# Side-chain substitutions in a minibinder against a Vitreoscilla assembly factor

The target was the putative NADH dehydrogenase [ubiquinone] 1 alpha subcomplex assembly factor 3 from Vitreoscilla, or possibly one domain of it.

Target sequence: MDFTEHNQGDVFRVDAYDAGSIEVAGQTYTQAILVKNNQVLPLDLATCQEMTEELLSELLQQSHQPELIVVGTGNKQQFLPPKLQVLIAKNRIGLEMMATPAACRTFNILLSEDRKVWAILWPTQAS

Starting binder: NEEDEEDEEIEREVRKEFREEFKEKAKAYRKNFKKNGMSEEELELVLRAMRPFLRILYLRKLR

Computed backbone of the complex, before any changes:
């Protein structure tokens, strides 16, 4: 795509969220996503407990690592597997886990502070 | 001056609130780590990495 709207020079932020969906860079996602820099990567993970060391290490290896990772775990705050929390900490990356609405707002705040931050977000479930 | 003194008092109060919030988070993380058989050393590593992040968010509230 072009350099125009959600490209090269800008980092992606969360534009909106609703039950079952998260909007980033004009696209709507109904599954878990990683938002980093100017990319959105869909993740085929139903819950944050399904994240693996292999996948997380691969994601960190492919990019300049962030200072901070914000995780939105859906309707309620949950924990990533503790071994992954340790892996992130060993890389000197900060980690915060919370319900997804709060994570989206926190992520955007951190971007406004010019921080290098990733968001890993699970959409909330509609009732 | 008085403005400087006031700013220092506000910073002290925000740091105190941050410390209290961090202690509450640490309790939740410790419970989750113990449930999963993780060591105190591993927990301390995670908490140390998290602390500066939480401080950034806390200081943001002052603006």
């Amino acid at each position: 795509m072009d350099f125009t709207e959600h490209n090269q020079g800008d980092v992606f932020r969360v534009d909106a969220y609703d039950a079952g969906s998260i909007e980033v860079a004009g696209q709507t996602y109904t599954q878990a996503i990683l938002v980093k820099n100017n990319q959105v990567l869909p993740l085929d993970l139903a819950t944050c407990q399904e994240m693996t060391e292999e996948l997380l290490s691969e994601l960190l290896q492919q990019s300049h690592q962030p200072e901070l990772i914000v995780v939105g775990t859906g309707n309620k705050q949950q924990f990533l597997p503790p071994k992954l929390q340790v892996l992130i900490a060993k890389n000197r990356i900060g980690l915060e886990m919370m319900a997804t609405p709060a994570a989206c707002r926190t992520f955007n705040i951190l971007l406004s502070e010019d921080r290098k931050v990733w968001a890993i977000l699970w959409p909330t479930q509609a009732s | 001056n008085e403005e400087d003194e006031e700013d220092e008092e506000i910073e002290r109060e925000v740091r105190k609130e941050f410390r209290e919030e961090f202690k509450e988070k640490a309790k939740a993380y410790r419970k989750n780590f113990k449930k999963n058989g993780m060591s105190e050393e591993e927990l301390e590593l995670v908490l140390r990495a998290m602390r500066p992040f939480l401080r950034i968010l806390y200081l943001r509230k002052l603006r």

All structures and effects described here were computed, and none was measured by experiment.

(1) The binder substitution M38W gave a lower predicted affinity than the starting design, which remained the reference. M38, in the loop between the binder's two helices, lay against P82 and K83 on a target helix. Tryptophan kept both contacts and also reached V86. The added contact does not explain the decline, though a rigid indole may have suited this loop less well than flexible methionine.

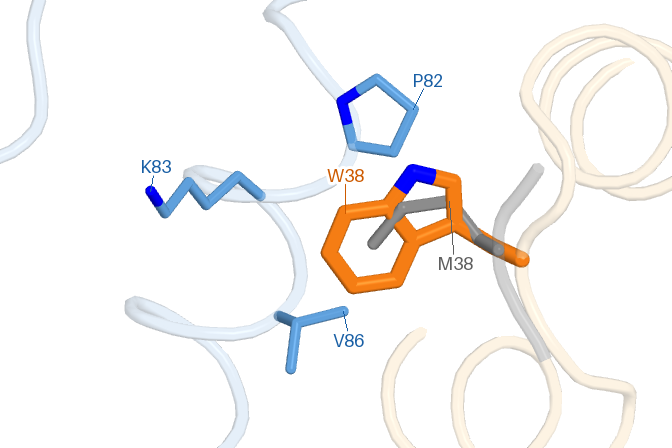
M38W beside target residues P82, K83 and V86, with the old side chain in gray, the new one in orange and the target's residues in blue. Only one of the repeated predictions is pictured each time, with dashes for its possible hydrogen bonds; the text follows the consensus of the predictions, so the two can differ.

(2) With F53V, in the binder's second helix, predicted affinity was higher. Phenylalanine had spread across target residues L68, V70, G94, L95, E96 and L110, whereas valine touched only the strand segment G94 to E96. Meanwhile binder A49 formed a backbone-to-backbone hydrogen bond with target L95, and binder I56 and L57 gained contact with target L110 and I109, respectively. The smaller side chain probably let the helix settle more closely against the target. This variant became the reference.

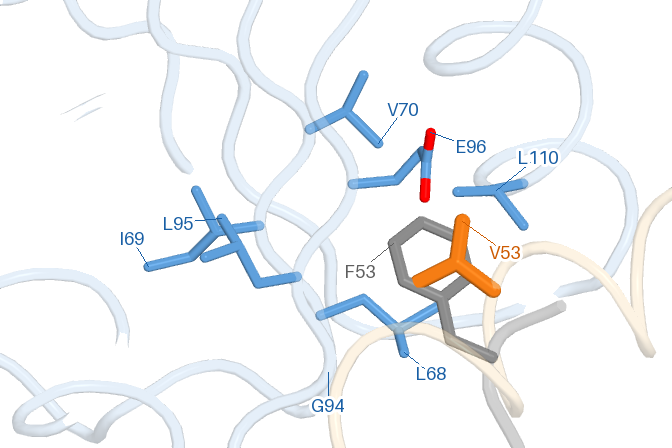
F53V with target residues L68, V70, G94 to E96 and L110.

(3) The R60F variant was inferior by the score and was set aside. Near the end of the second helix, R60 had rested on target I109 and formed a salt bridge with target E113. Phenylalanine touched both residues but could offer the carboxylate neither a charge nor a hydrogen bond. The loss of a polar partner for E113 was the likely cost.

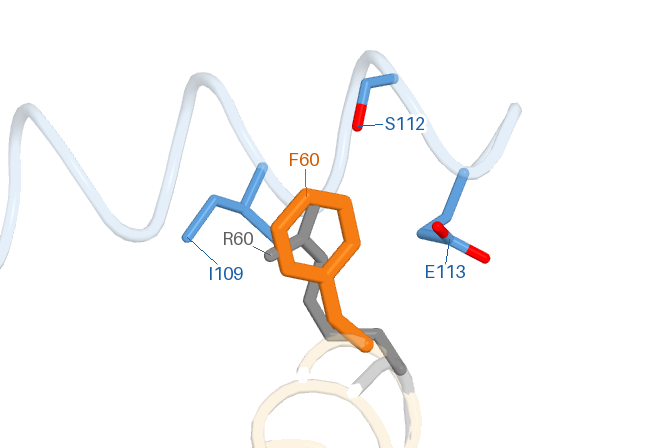
R60F near target residues I109, S112 and E113.

(4) N32F, in the binder's first helix, left predicted affinity essentially unchanged. Asparagine had lain against F79 in a target loop, and phenylalanine extended that contact to P82. Aromatic rings often pair well with one another and with proline, but the extra surface brought no evident benefit here, and the reference kept N32.

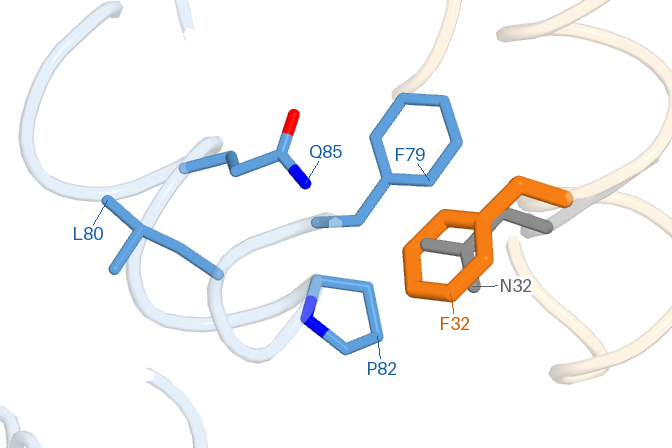
N32F alongside target residues F79, L80, P82 and Q85.

(5) Proline at the same position, N32P, was also about level with the reference by the score. Residue 32 no longer held a stable contact with the target, and its neighbours shifted. Binder F33 moved from target P82 and V86 to F79, while binder Y29 left M97 and hydrogen-bonded to Q77. Binder V53 also reached target L68. These gains may have offset the losses, suggesting that the contact between N32 and F79 was dispensable. The substitution was not retained.

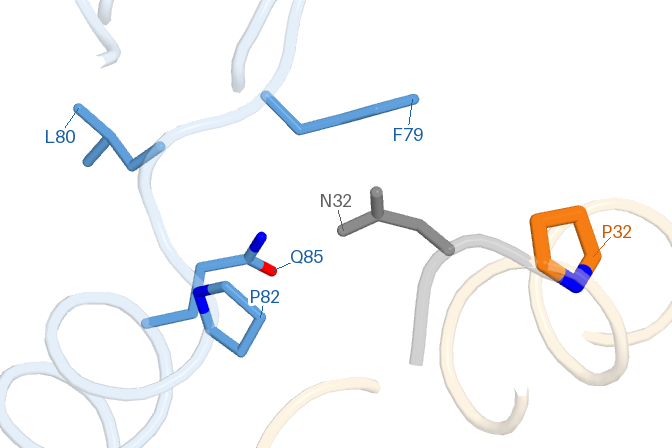
N32P with target residues F79, L80, P82 and Q85.

(6) For A28K, predicted affinity was much the same as before. Alanine, in the first helix, had only grazed target F79, whereas the longer lysine lay against it. Lysine can cover an aromatic ring with its methylene groups, but it gained no salt bridge here and the contact apparently added little. The reference was unchanged.

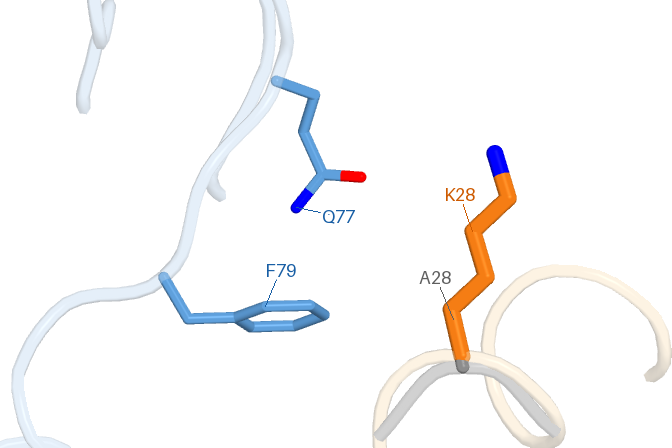
A28K next to target residues Q77 and F79.

(7) Predicted affinity was far lower after L54K, and the variant was dropped. L54, in the second helix, had made only marginal contact with target E96. Lysine lay against that glutamate and formed a salt bridge with it, but binder K25 lost its own contact and bridge to E96, and the backbone hydrogen bond from binder A49 to target L95 disappeared. The new ion pair thus merely replaced an existing one, and it may have disturbed the fit of the helix along the target strand.

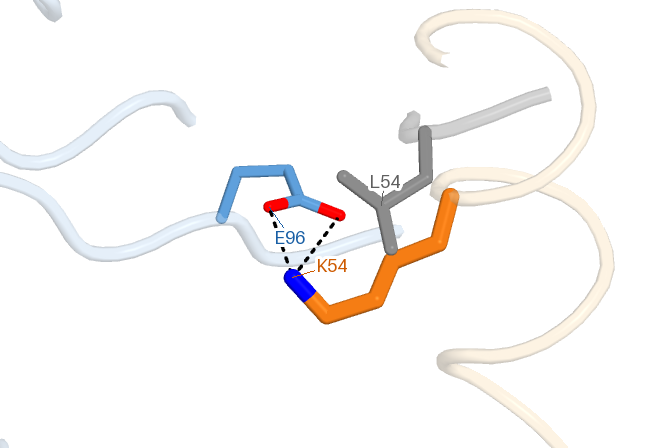
L54K and target residue E96.

(8) N32L proved inferior to the reference by the score and was not kept. Leucine touched target F79 and P82, just as phenylalanine had, so the local contacts did not account for the difference. The losses lay elsewhere: binder K25 no longer rested on target E96, binder V53 left L95, and the backbone hydrogen bond between A49 and L95 was absent. Poorer seating on the strand was a plausible cause, although why leucine should bring it about was unclear.

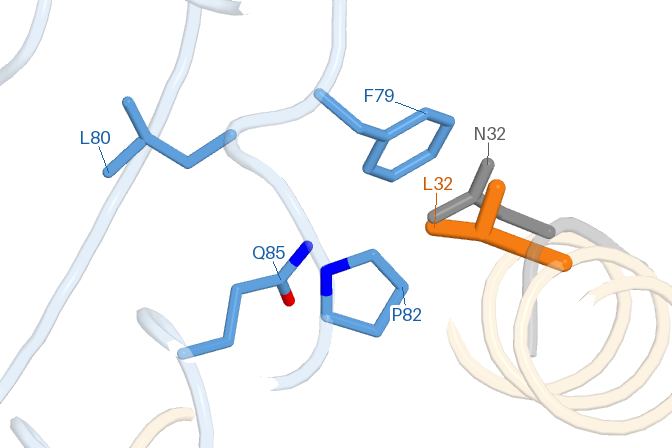
N32L beside target residues F79, L80, P82 and Q85.

(9) The substitution K25M resulted in a much lower predicted affinity. From the first helix, K25 had lain against target E96 and paired with its charge, whereas methionine found no lasting contact. The second helix also adjusted, with binder V53 exchanging target L95 for L68 and binder L54 meeting E96. Because this rearrangement accompanied the loss of the salt bridge, the decline could not be assigned to the missing charge alone. The reference kept K25.

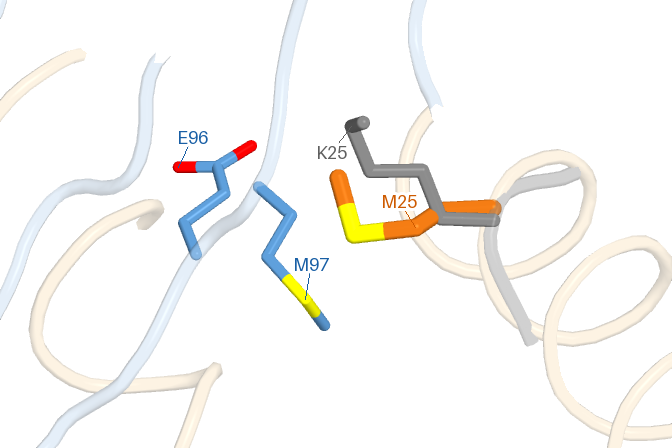
K25M near target residues E96 and M97.

(10) P52K yielded a variant that was superior by the score. Proline, in the second helix, had made no consistent contact with the target. Lysine lay along target E67, L68 and G94 and donated a hydrogen bond to the backbone of R92. Binder A49 also gained contact with target G94, while binder L57 lost I109. The long aliphatic chain and terminal amine seemed well matched to this partly nonpolar, partly polar patch, and removing proline may also have relaxed the helix. The new reference carried both F53V and P52K.

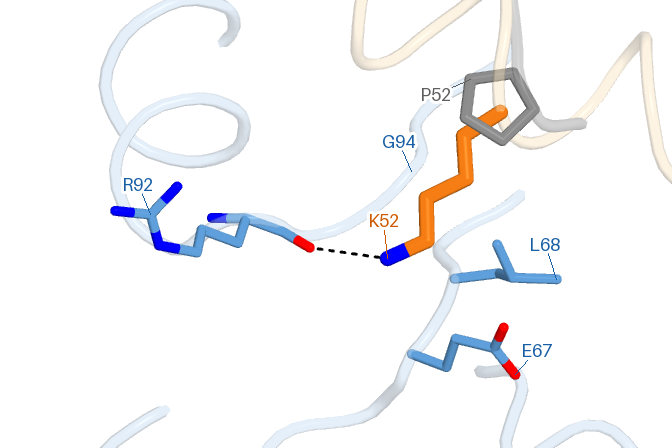
P52K among target residues E67, L68, R92 and G94.

(11) K25L made no appreciable difference to predicted affinity. Leucine only brushed target E96, so the salt bridge was gone. The hydrogen bond that binder Y29 made to E96 in this reference was also lost, and binder E21 came near the like charge of E96. These contacts do not explain why leucine was tolerated when methionine, on the earlier reference, was not. The result did suggest that the salt bridge was not indispensable. The substitution was not adopted.

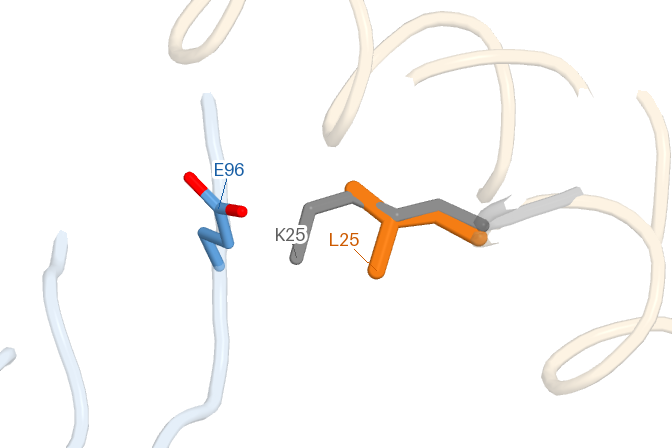
K25L and target residue E96.

(12) By the score, E42Q was comparable to the reference, which stayed in place. Glutamate and glutamine, early in the second helix, both lay against target V86. A contact with valine depends mainly on the side chain's carbon atoms, which the two residues share, so the charge probably mattered little.

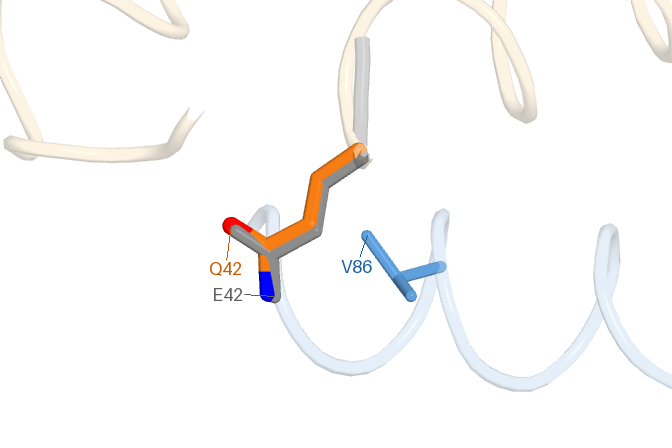
E42Q against target residue V86.

(13) Predicted affinity held roughly steady with Y29L. Tyrosine, in the first helix, had touched target F79 and M97 and hydrogen-bonded to E96. Leucine kept only the contact with F79, while binder L54 moved against E96. Either that new contact compensated or the ring and hydroxyl had contributed little. The reference retained tyrosine.

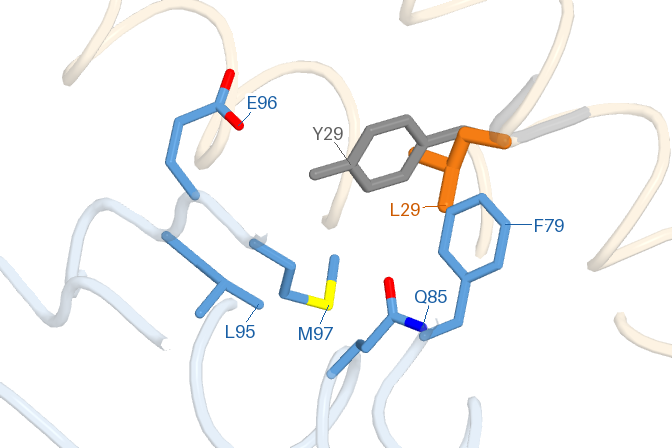
Y29L with target residues F79, Q85, L95, E96 and M97.

(14) L57M was neither superior nor inferior by the score and was not carried forward. Leucine, in the second helix, had rested on T106 and L110 of a target helix, and methionine added I109. Elsewhere, target E96 lost its packing with binder K25 and its hydrogen bond with Y29, and binder E21 approached it with a like charge. The largely nonpolar patch appeared to accept either side chain, and any local gain may have been cancelled around E96.

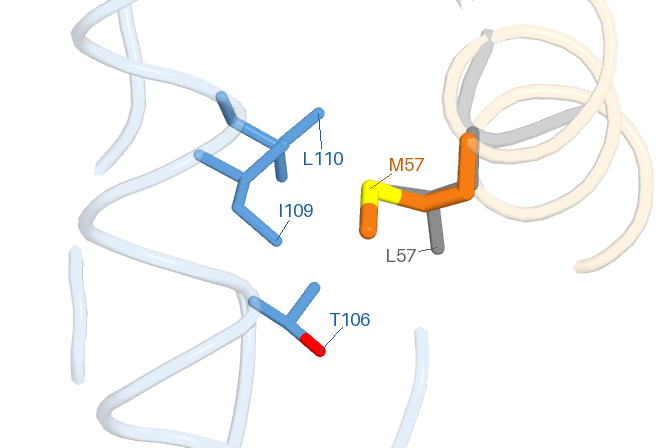
L57M beside target residues T106, I109 and L110.

(15) With R60H, predicted affinity stayed close to that of the reference, which was kept. Like arginine, histidine lay against target I109 and E113, but it made a hydrogen bond to E113 in place of the salt bridge. Binder L57 also gained contact with I109, and binder R63 with E113. Taken with the result for phenylalanine, this suggested that position 60 needed a polar partner for E113 more than a full positive charge.

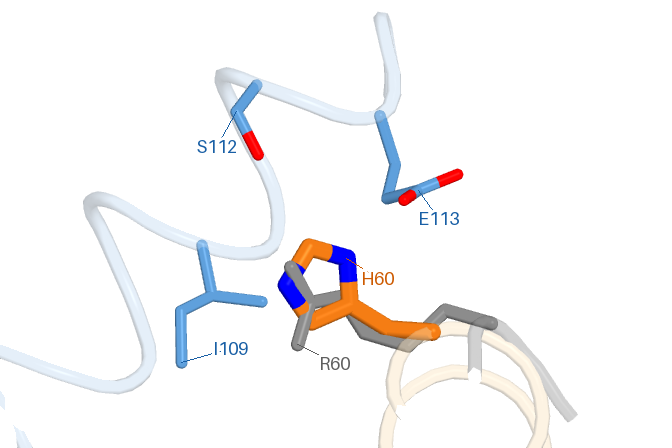
R60H near target residues I109, S112 and E113.

(16) V53R lowered predicted affinity and was not adopted. Arginine gave up valine's contacts with target G94 and L95, lay against L68 and E96, and formed a salt bridge with E96. Binder K25 and Y29 lost their interactions with that glutamate, and both R53 and binder R60 came close to the positive charge of target R115. New contacts from binder A28 to target F79 and from binder L45 to target A89 did not make up the difference. As with phenylalanine, bulk probably hindered a close fit to the strand, here with charge repulsion added.

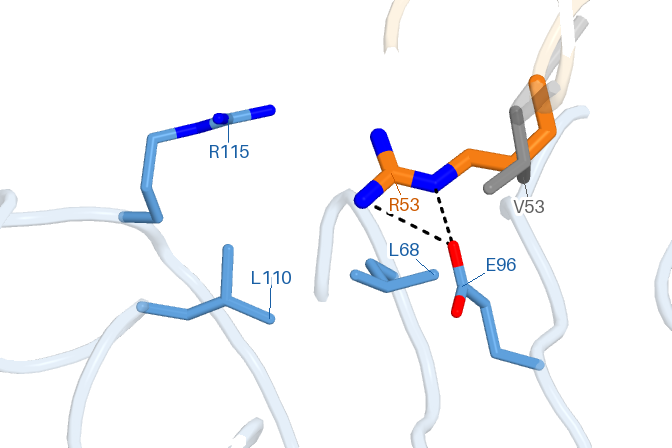
V53R with target residues L68, E96, L110 and R115, the old binder being superimposed on the new pose.

The best design overall was the variant carrying F53V and P52K. Its predicted affinity was far higher than that of the starting binder, and its interface was modelled with confidence.

Final binder: NEEDEEDEEIEREVRKEFREEFKEKAKAYRKNFKKNGMSEEELELVLRAMRKVLRILYLRKLR

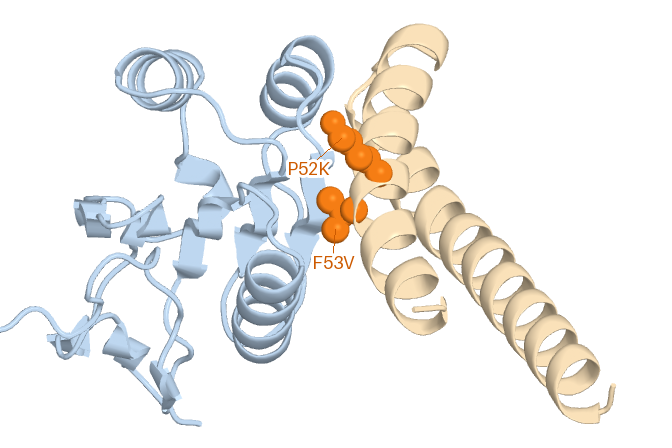
The final complex, with the target in pale blue, the binder in pale orange and the side chains that differ from the start as orange spheres.

The predictions favored a binder whose second helix sat closely against the target strand from G94 to E96. This called for a compact nonpolar residue such as valine at binder position 53, together with a backbone hydrogen bond from binder A49 to target L95. At position 52 they favored lysine, long enough to lie along target E67 and L68 and able to bond to the backbone of R92. Farther along, leucine or methionine at 57 suited target T106 and L110, and arginine or histidine at 60 supplied a polar partner for target E113.

Binder F33, M38 and V46 covered the target helix around P82 to V86, although only M38 among these was varied. Positions 28, 29 and 42 tolerated the substitutions tried, and position 32 accepted phenylalanine or proline but not leucine. Lysine at 25 was a reasonable partner for target E96, though the evidence that it was needed was mixed. The predictions disfavored bulky residues at 53, tryptophan at 38, methionine at 25, phenylalanine at 60, and new positive charges at 53 or 54 that displaced K25 from E96.